# Nanobody variants against an archaeal cell division control protein 48

The target was cell division control protein 48 (AAA family) from Archaea, possibly a single domain of it.

Target sequence: GPMANSSVELRVSEAYPRDVGRKIVRIDRQTAARLGVEVGDFVKVSKGDRSVVAVVWPLRPDDEGRGIIRMDGYLRAALGVTVGDTVTVEKAE

Starting nanobody sequence: QLQLVESGGGLVQAGGSMRLSCAASRNISLDIMGWHRQAPGKQRELVAKIYDDGTSYADSVKGRFTISRDNTKNTVYLQMNSLKVEDTAVYYCAAIDPSTVELYWGQGTQVTVSS

Computed backbone of the complex, before any changes:
Amino acid sequence: GPMANSSVELRVSEAYPRDVGRKIVRIDRQTAARLGVEVGDFVKVSKGDRSVVAVVWPLRPDDEGRGIIRMDGYLRAALGVTVGDTVTVEKAE
Amino acid sequence: QLQLVESGGGLVQAGGSMRLSCAASRNISLDIMGWHRQAPGKQRELVAKIYDDGTSYADSVKGRFTISRDNTKNTVYLQMNSLKVEDTAVYYCAAIDPSTVELYWGQGTQVTVSS
Repeated sequence: GPMANSSVELRVSEAYPRDVGRKIVRIDRQTAARLGVEVGDFVKVSKGDRSVVAVVWPLRPDDEGRGIIRMDGYLRAALGVTVGDTVTVEKAE
Repeated sequence: QLQLVESGGGLVQAGGSMRLSCAASRNISLDIMGWHRQAPGKQRELVAKIYDDGTSYADSVKGRFTISRDNTKNTVYLQMNSLKVEDTAVYYCAAIDPSTVELYWGQGTQVTVSS
């Protein structure tokens, strides 16, 4: 079917240590498919009036299906969120 | 700034093999690197990509093409085996710098597969 302009809500989790300082977010395969994105595509992550653009990376298999998005402390600060908060994610340009 | 220069393209008979190289102007170990191709009259499509956690391939090339990289030479390769006429295209190297969310492209190298 068509890859509609959709968004999903995901729960914020800590980044894997090796990701810290990179503008990446990790989402699972199911979420990426719903958003119509692949590894390397850009997403807009939003909370209220704040948003950031980040590069999609895959969650590890043991994180599949948990409804999470992993992002580092710099991205969390830019969004004004903490681990456990919900953010909105959508495909970016 | 990142400059990408592809090489290794040319004319090859169907069933043959070819290896493309993409030389980067800086260390690319943290980048997502990829090969894209554009056949005449068609949109550019992803062929293969490599990142620190793995690789990914378009269905049309799985089992025939292999992406790899040598971070000590700042170079990405595309080994293309069992080439088909449908693989004829300009092949572009691409890089995404995840620290800045910037996308870079090379100028492309022509691959022509003849029957």

All structures and outcomes described here were computed, and none was measured in an assay.

## The CDR1 and CDR2 contacts

Y51V+D53I, numbered sequentially along the chain like all residues here, appeared to lower predicted affinity for the target. In the starting design, which served as the parent sequence, binder Y51 lay against target V39, W57 and P58, while binder D53 formed salt bridges with target R18 and R26. The candidate could not be placed reliably on the target. It had lost both an aromatic ring and a negative charge from CDR2, and their effects could not be separated.

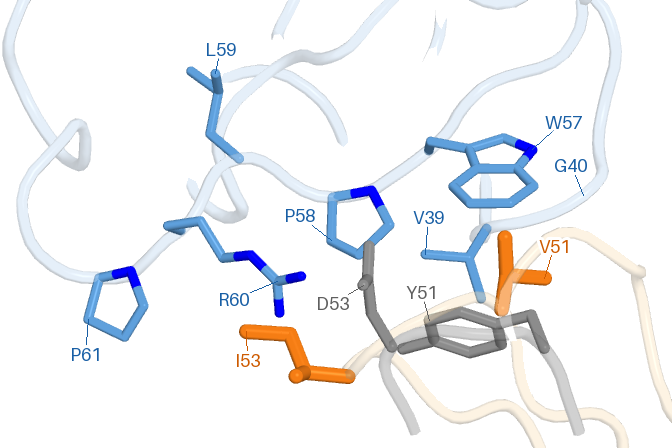
Y51V+D53I is shown near target V39, W57 and P58, with old side chains in gray, new ones in orange and target residues in blue. Throughout, dashed lines are the polar contacts of just the one model drawn; the text goes by what most predictions agree on, which may be fewer bonds.

With L30D in place, the parent sequence was roughly matched in predicted binding. Binder L30, in CDR1, hydrogen-bonded to target R22 through its backbone, and D30 did the same. A main-chain bond makes few demands on the side chain, which may explain the tolerance. The mutation was not retained.

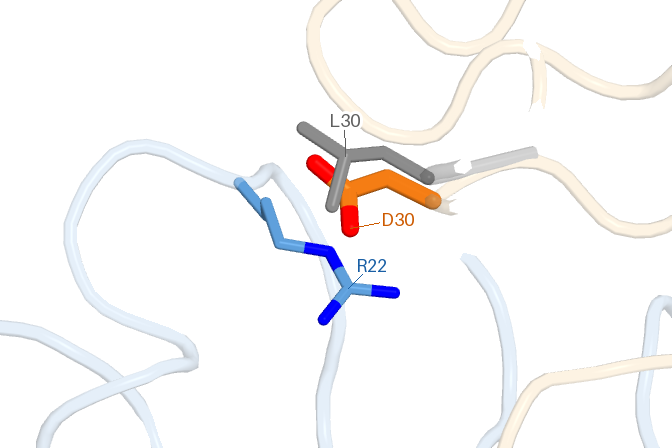
L30D is shown beside target R22.

When D52Y was introduced, the modelled complex was weaker. Binder D52 had formed salt bridges with target R18 and R22 and a hydrogen bond with target W57. No dependable binding geometry emerged for the candidate. Tyrosine can form hydrogen bonds but cannot offset the charge of the arginines, so the missing carboxylate was a likely cause.

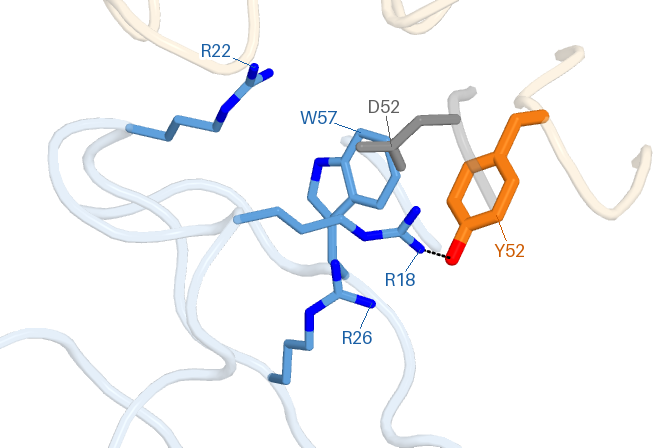
D52Y is shown with target R18, R22, R26 and W57.

D52W amounted to a large downgrade in predicted binding. It removed the same carboxylate from target R18, R22 and W57, and the new contacts were again uncertain. The steeper decline than with tyrosine suggested that the bulk of the indole added to the cost of losing the charge.

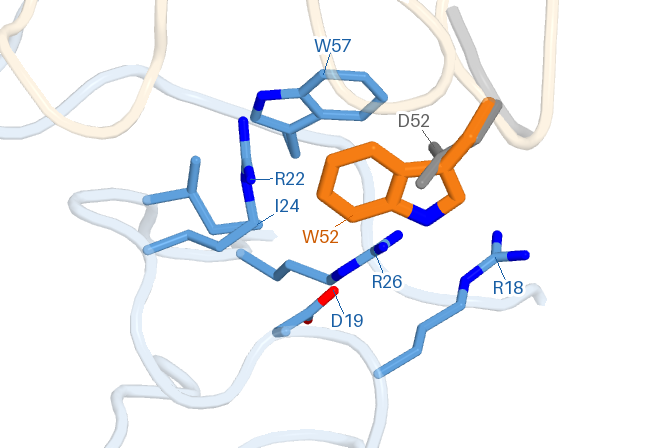
D52W is shown among target R18, D19, R22, I24, R26 and W57.

I32W appeared to leave computed affinity far lower. Binder I32, in CDR1, had rested on target V39, G40 and W57, whereas the candidate had no well-defined placement. The larger ring may have been hard to accommodate in this parent sequence, although no contacts were available to confirm this.

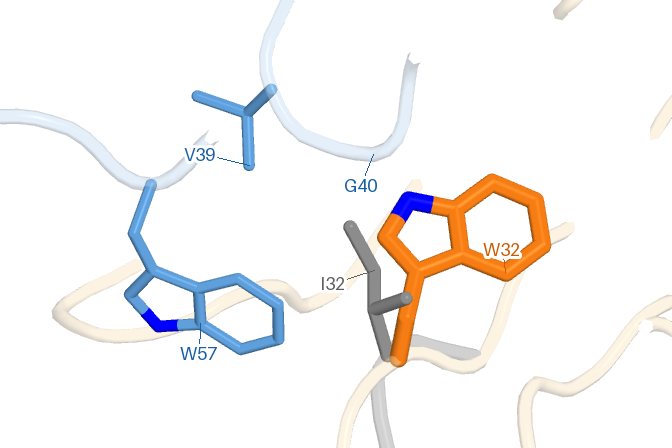
I32W is overlaid on the parent's pose beside target V39, G40 and W57.

Once Y51R was made, the parent sequence was predicted to be much the better binder. The mutation replaced the ring that had covered target V39, W57 and P58 with a flexible, positively charged chain, and the candidate's orientation was unresolved. Arginine was probably a poor match for this nonpolar patch.

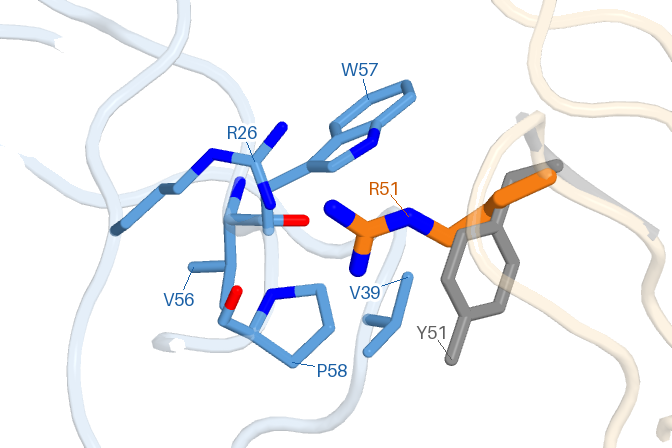
Y51R is overlaid on the parent's pose near target R26, V39, W57 and P58.

When Y51I was introduced, the predicted complex was far weaker. Isoleucine offered a hydrophobic side chain in place of the tyrosine at target V39, W57 and P58, yet no reliable arrangement was obtained. Hydrophobicity alone thus seemed insufficient. Flat aromatic rings fit well against tryptophan and proline, and a short, branched side chain may not have spanned the same surface.

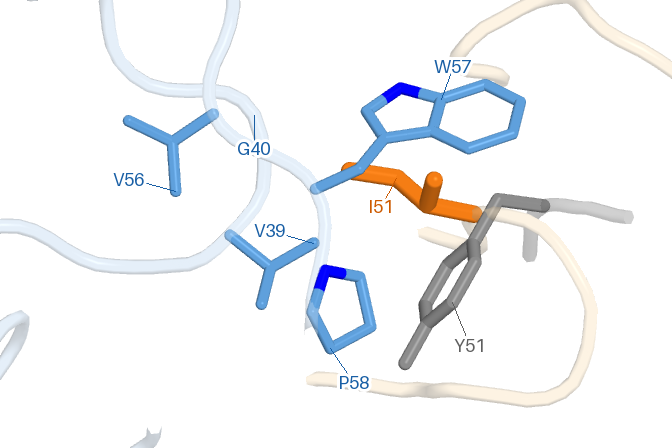
Y51I is shown with target V39, G40, V56, W57 and P58.

Y51F+S99D represented a large loss of predicted binding. Phenylalanine preserved the ring that had met target V39, W57 and P58 but lacked its hydroxyl, while aspartate replaced a CDR3 serine that had only grazed target K23. Neither new residue could be positioned with confidence. The loss could have come from either mutation or both, so it did not establish a need for the hydroxyl. The starting design remained the parent sequence.

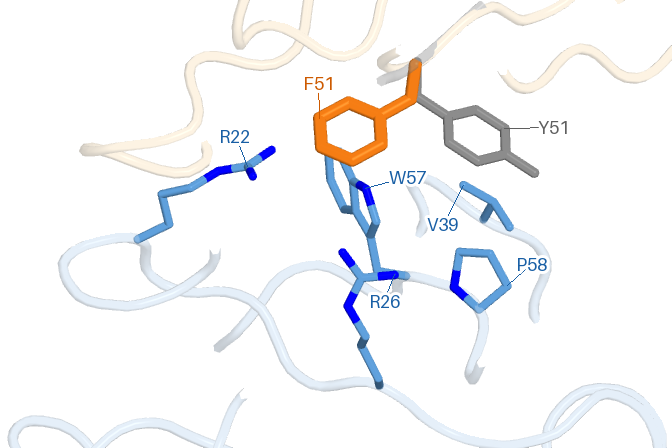
Y51F is overlaid on the parent's pose with target R22, R26, V39, W57 and P58.

## CDR3 near target F42, and the arginine cluster

E102R appeared to leave predicted affinity far higher. Binder E102, in CDR3, had made no persistent contact with the target, and R102 only brushed target F42, so the contacts did not explain the size of the gain. One possibility was a change in longer-range electrostatics, and another was an effect on the conformation of the loop. E102R was carried into the parent sequence.

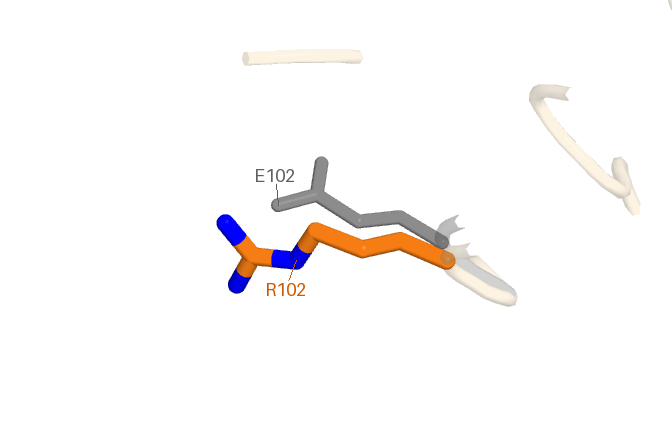
E102R is shown with no target residue near enough to be drawn.

With D53E+I96V added, the new parent sequence was outperformed by a wide margin in computed binding. In that parent, binder D53 paired only with target R26, whereas E53 formed salt bridges with both R18 and R26. The extra methylene of glutamate plausibly helped the carboxylate reach both arginines.

In CDR3, binder I96 had touched target G40, F42 and V55, and the smaller V96 kept the hydrophobic contacts with F42 and V55. Binder I32 also picked up contact with target G40. Neither mutation was tested alone, so the gain belonged to the pair, and both were carried forward.

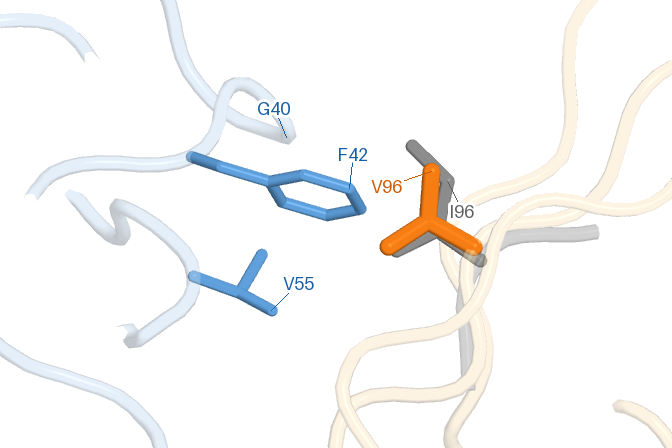
I96V is shown against target G40, F42 and V55.

When L30D+V96L was introduced, the modelled complex was much weaker. Binder L30 had only skimmed target R22 and W57, while D30 made a salt bridge with R18 and a backbone hydrogen bond with R22. Binder L96 reached target G40 in addition to the F42 and V55 contacted by valine. Elsewhere, however, binder K49 lost its packing against target V39, and binder V101 lost contact with target V53 and A54.

Since L30D alone had been neutral in the starting design, leucine may have been responsible, perhaps by displacing CDR3, but its effect was not isolated. Added contacts at the mutated sites were a poor guide to the interface as a whole. Neither mutation was kept.

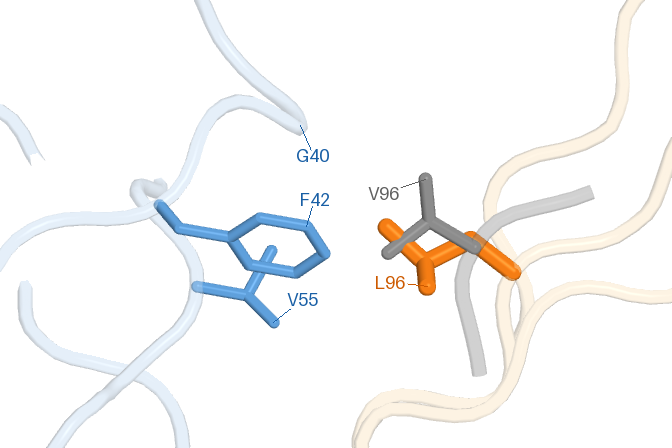
V96L is shown against target G40, F42 and V55.

## The surface around target W57

I32W, made this time in the parent sequence carrying D53E+I96V+E102R, was essentially neutral for predicted binding. Like isoleucine, W32 lay against target V39, G40 and W57, and it added a hydrogen bond to the V39 backbone. Binder L30 gained a backbone hydrogen bond to target R22, while binder K49 lost its packing on target V39. These changes may have offset one another, and the mutation was not retained. The contrast with its large predicted cost in the starting design indicated that tolerance of bulk here depended on the rest of the binder.

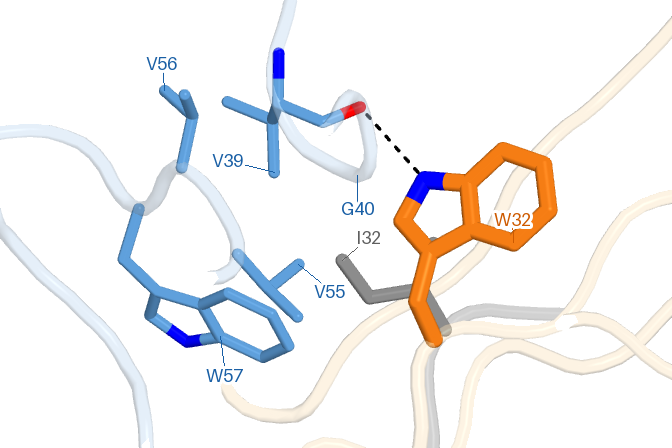
I32W is shown with target V39, G40, V55, V56 and W57.

P98M seemed to lower computed affinity. Binder P98, in CDR3, had nestled against target R22, I24 and W57 and shared a main-chain hydrogen bond with target K23. M98 touched target V55 and W57 but lacked that bond, and binder V101 lost its contacts with target V53, A54 and V55. Proline restricts backbone rotation, so it had probably held the loop in a shape that served both positions. The parent sequence was unchanged.

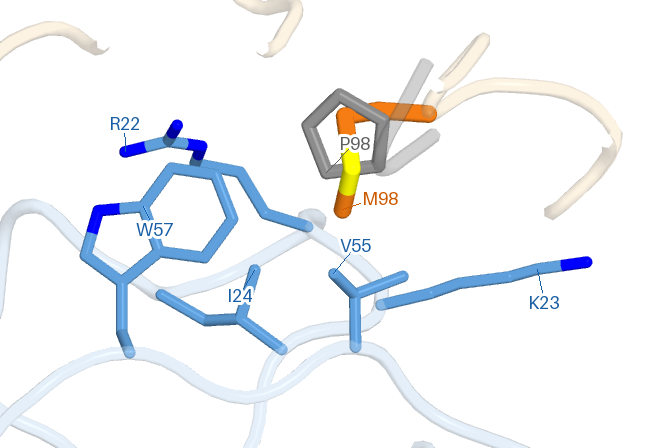
P98M is shown among target R22, K23, I24, V55 and W57.

Once I32L was made, the parent sequence was surpassed in predicted binding. L32 kept the contacts of isoleucine with target V39 and W57 but no longer touched G40. Binder L30 gained its backbone hydrogen bond to target R22, while packing was lost between binder K49 and target V39 and between binder P98 and target W57. Leucine branches farther from the backbone than isoleucine, which may have let CDR1 settle more comfortably, although these mixed changes gave no clear explanation. I32L was carried forward.

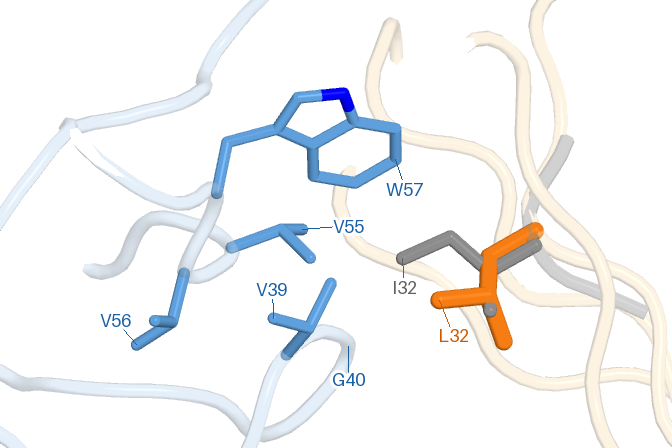
I32L is shown with target V39, G40, V55, V56 and W57.

## The contacts at target F42, V55 and R22

When V96D was introduced, the computed complex was far weaker. Binder V96 had sat against target F42 and V55, and the aspartate candidate yielded no trustworthy binding geometry. Burying a carboxylate against nonpolar side chains strips it of water without supplying a compensating partner, which probably accounted for the decline. Valine was kept.

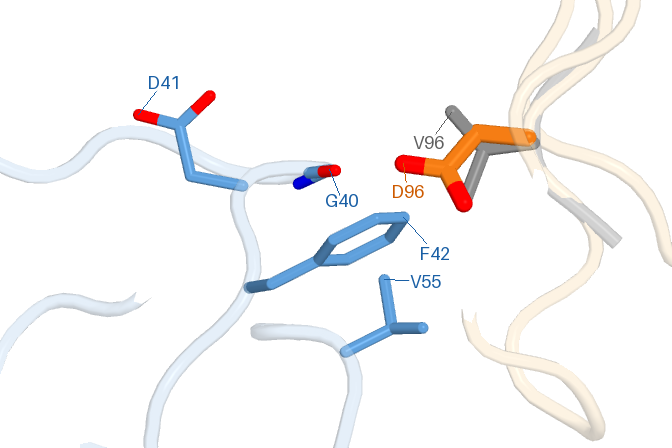
V96D is overlaid on the parent's pose near target G40, D41, F42 and V55.

L30G amounted to a neutral change in predicted binding. In this parent sequence, binder L30 both leaned on target R22 and hydrogen-bonded to it through the backbone. G30 kept only the hydrogen bond, and binder P98 gained contact with target V55. The leucine side chain therefore seemed to contribute little. The mutation was not adopted.

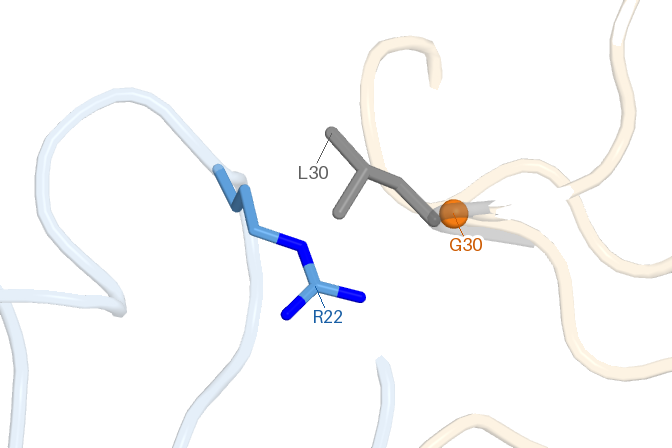
L30G is shown beside target R22.

L30D, made alone in the same parent sequence, appeared to leave predicted affinity about where it was. D30 gave up the packing of leucine against target R22 but preserved the backbone hydrogen bond. The salt bridge to target R18 seen with L30D+V96L did not recur, so a nearby arginine was no guarantee that an added acid would pair with it. Leucine was retained.

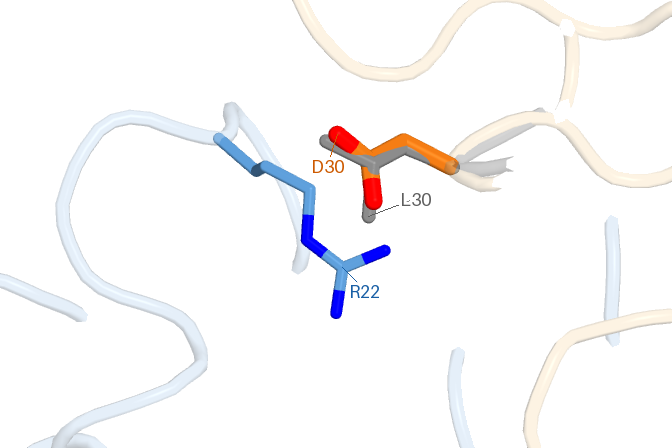
L30D is shown next to target R22.

## The interface as a whole

The best design overall was I32L+D53E+I96V+E102R. It was predicted to bind far better than the starting design, and its interface was modelled with confidence.

Final nanobody sequence: QLQLVESGGGLVQAGGSMRLSCAASRNISLDLMGWHRQAPGKQRELVAKIYDEGTSYADSVKGRFTISRDNTKNTVYLQMNSLKVEDTAVYYCAAVDPSTVRLYWGQGTQVTVSS

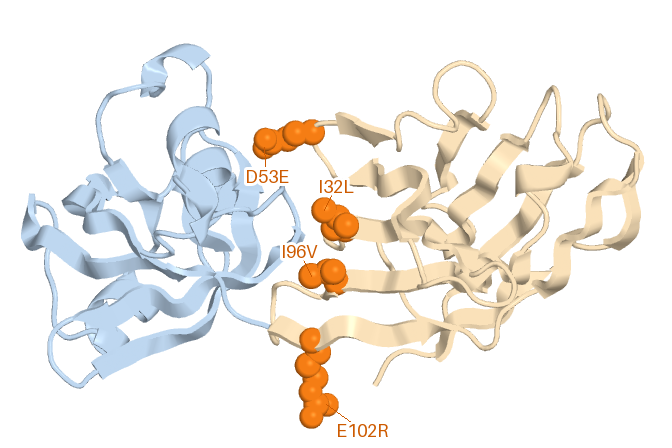
The whole final complex is shown with the target in pale blue, the binder in pale orange and the side chains changed by I32L+D53E+I96V+E102R as orange spheres.

The predictions favored acidic CDR2 residues facing the target's arginine cluster. Binder D52 paired with target R18 and R22, and binder E53 with target R18 and R26. Binder K49, which was never varied, supplied the opposite charge to target E38 and a hydrogen bond to the V39 backbone. On the nonpolar surface around target V39 and W57, the preferred binder residues were tyrosine at position 51 and leucine at position 32.

In CDR3, the predictions favored compact nonpolar residues. Binder V96 met target F42 and V55, binder P98 lay on target I24 and bonded to the K23 backbone, and binder V101, also never varied, covered target K23, F42 and V53 through V55. Arginine was strongly preferred to glutamate at binder position 102 despite making little contact. Position 30 accepted leucine, aspartate or glycine, apparently because it acted through its backbone.

The changes to avoid, according to the predictions, were large aromatic residues in place of binder D52, arginine or a branched aliphatic residue in place of Y51, an acid at position 96 and a flexible methionine in place of P98. Leucine at position 96 and phenylalanine at position 51 were suspect but were tested only alongside other mutations. Tryptophan at position 32 was at best tolerated.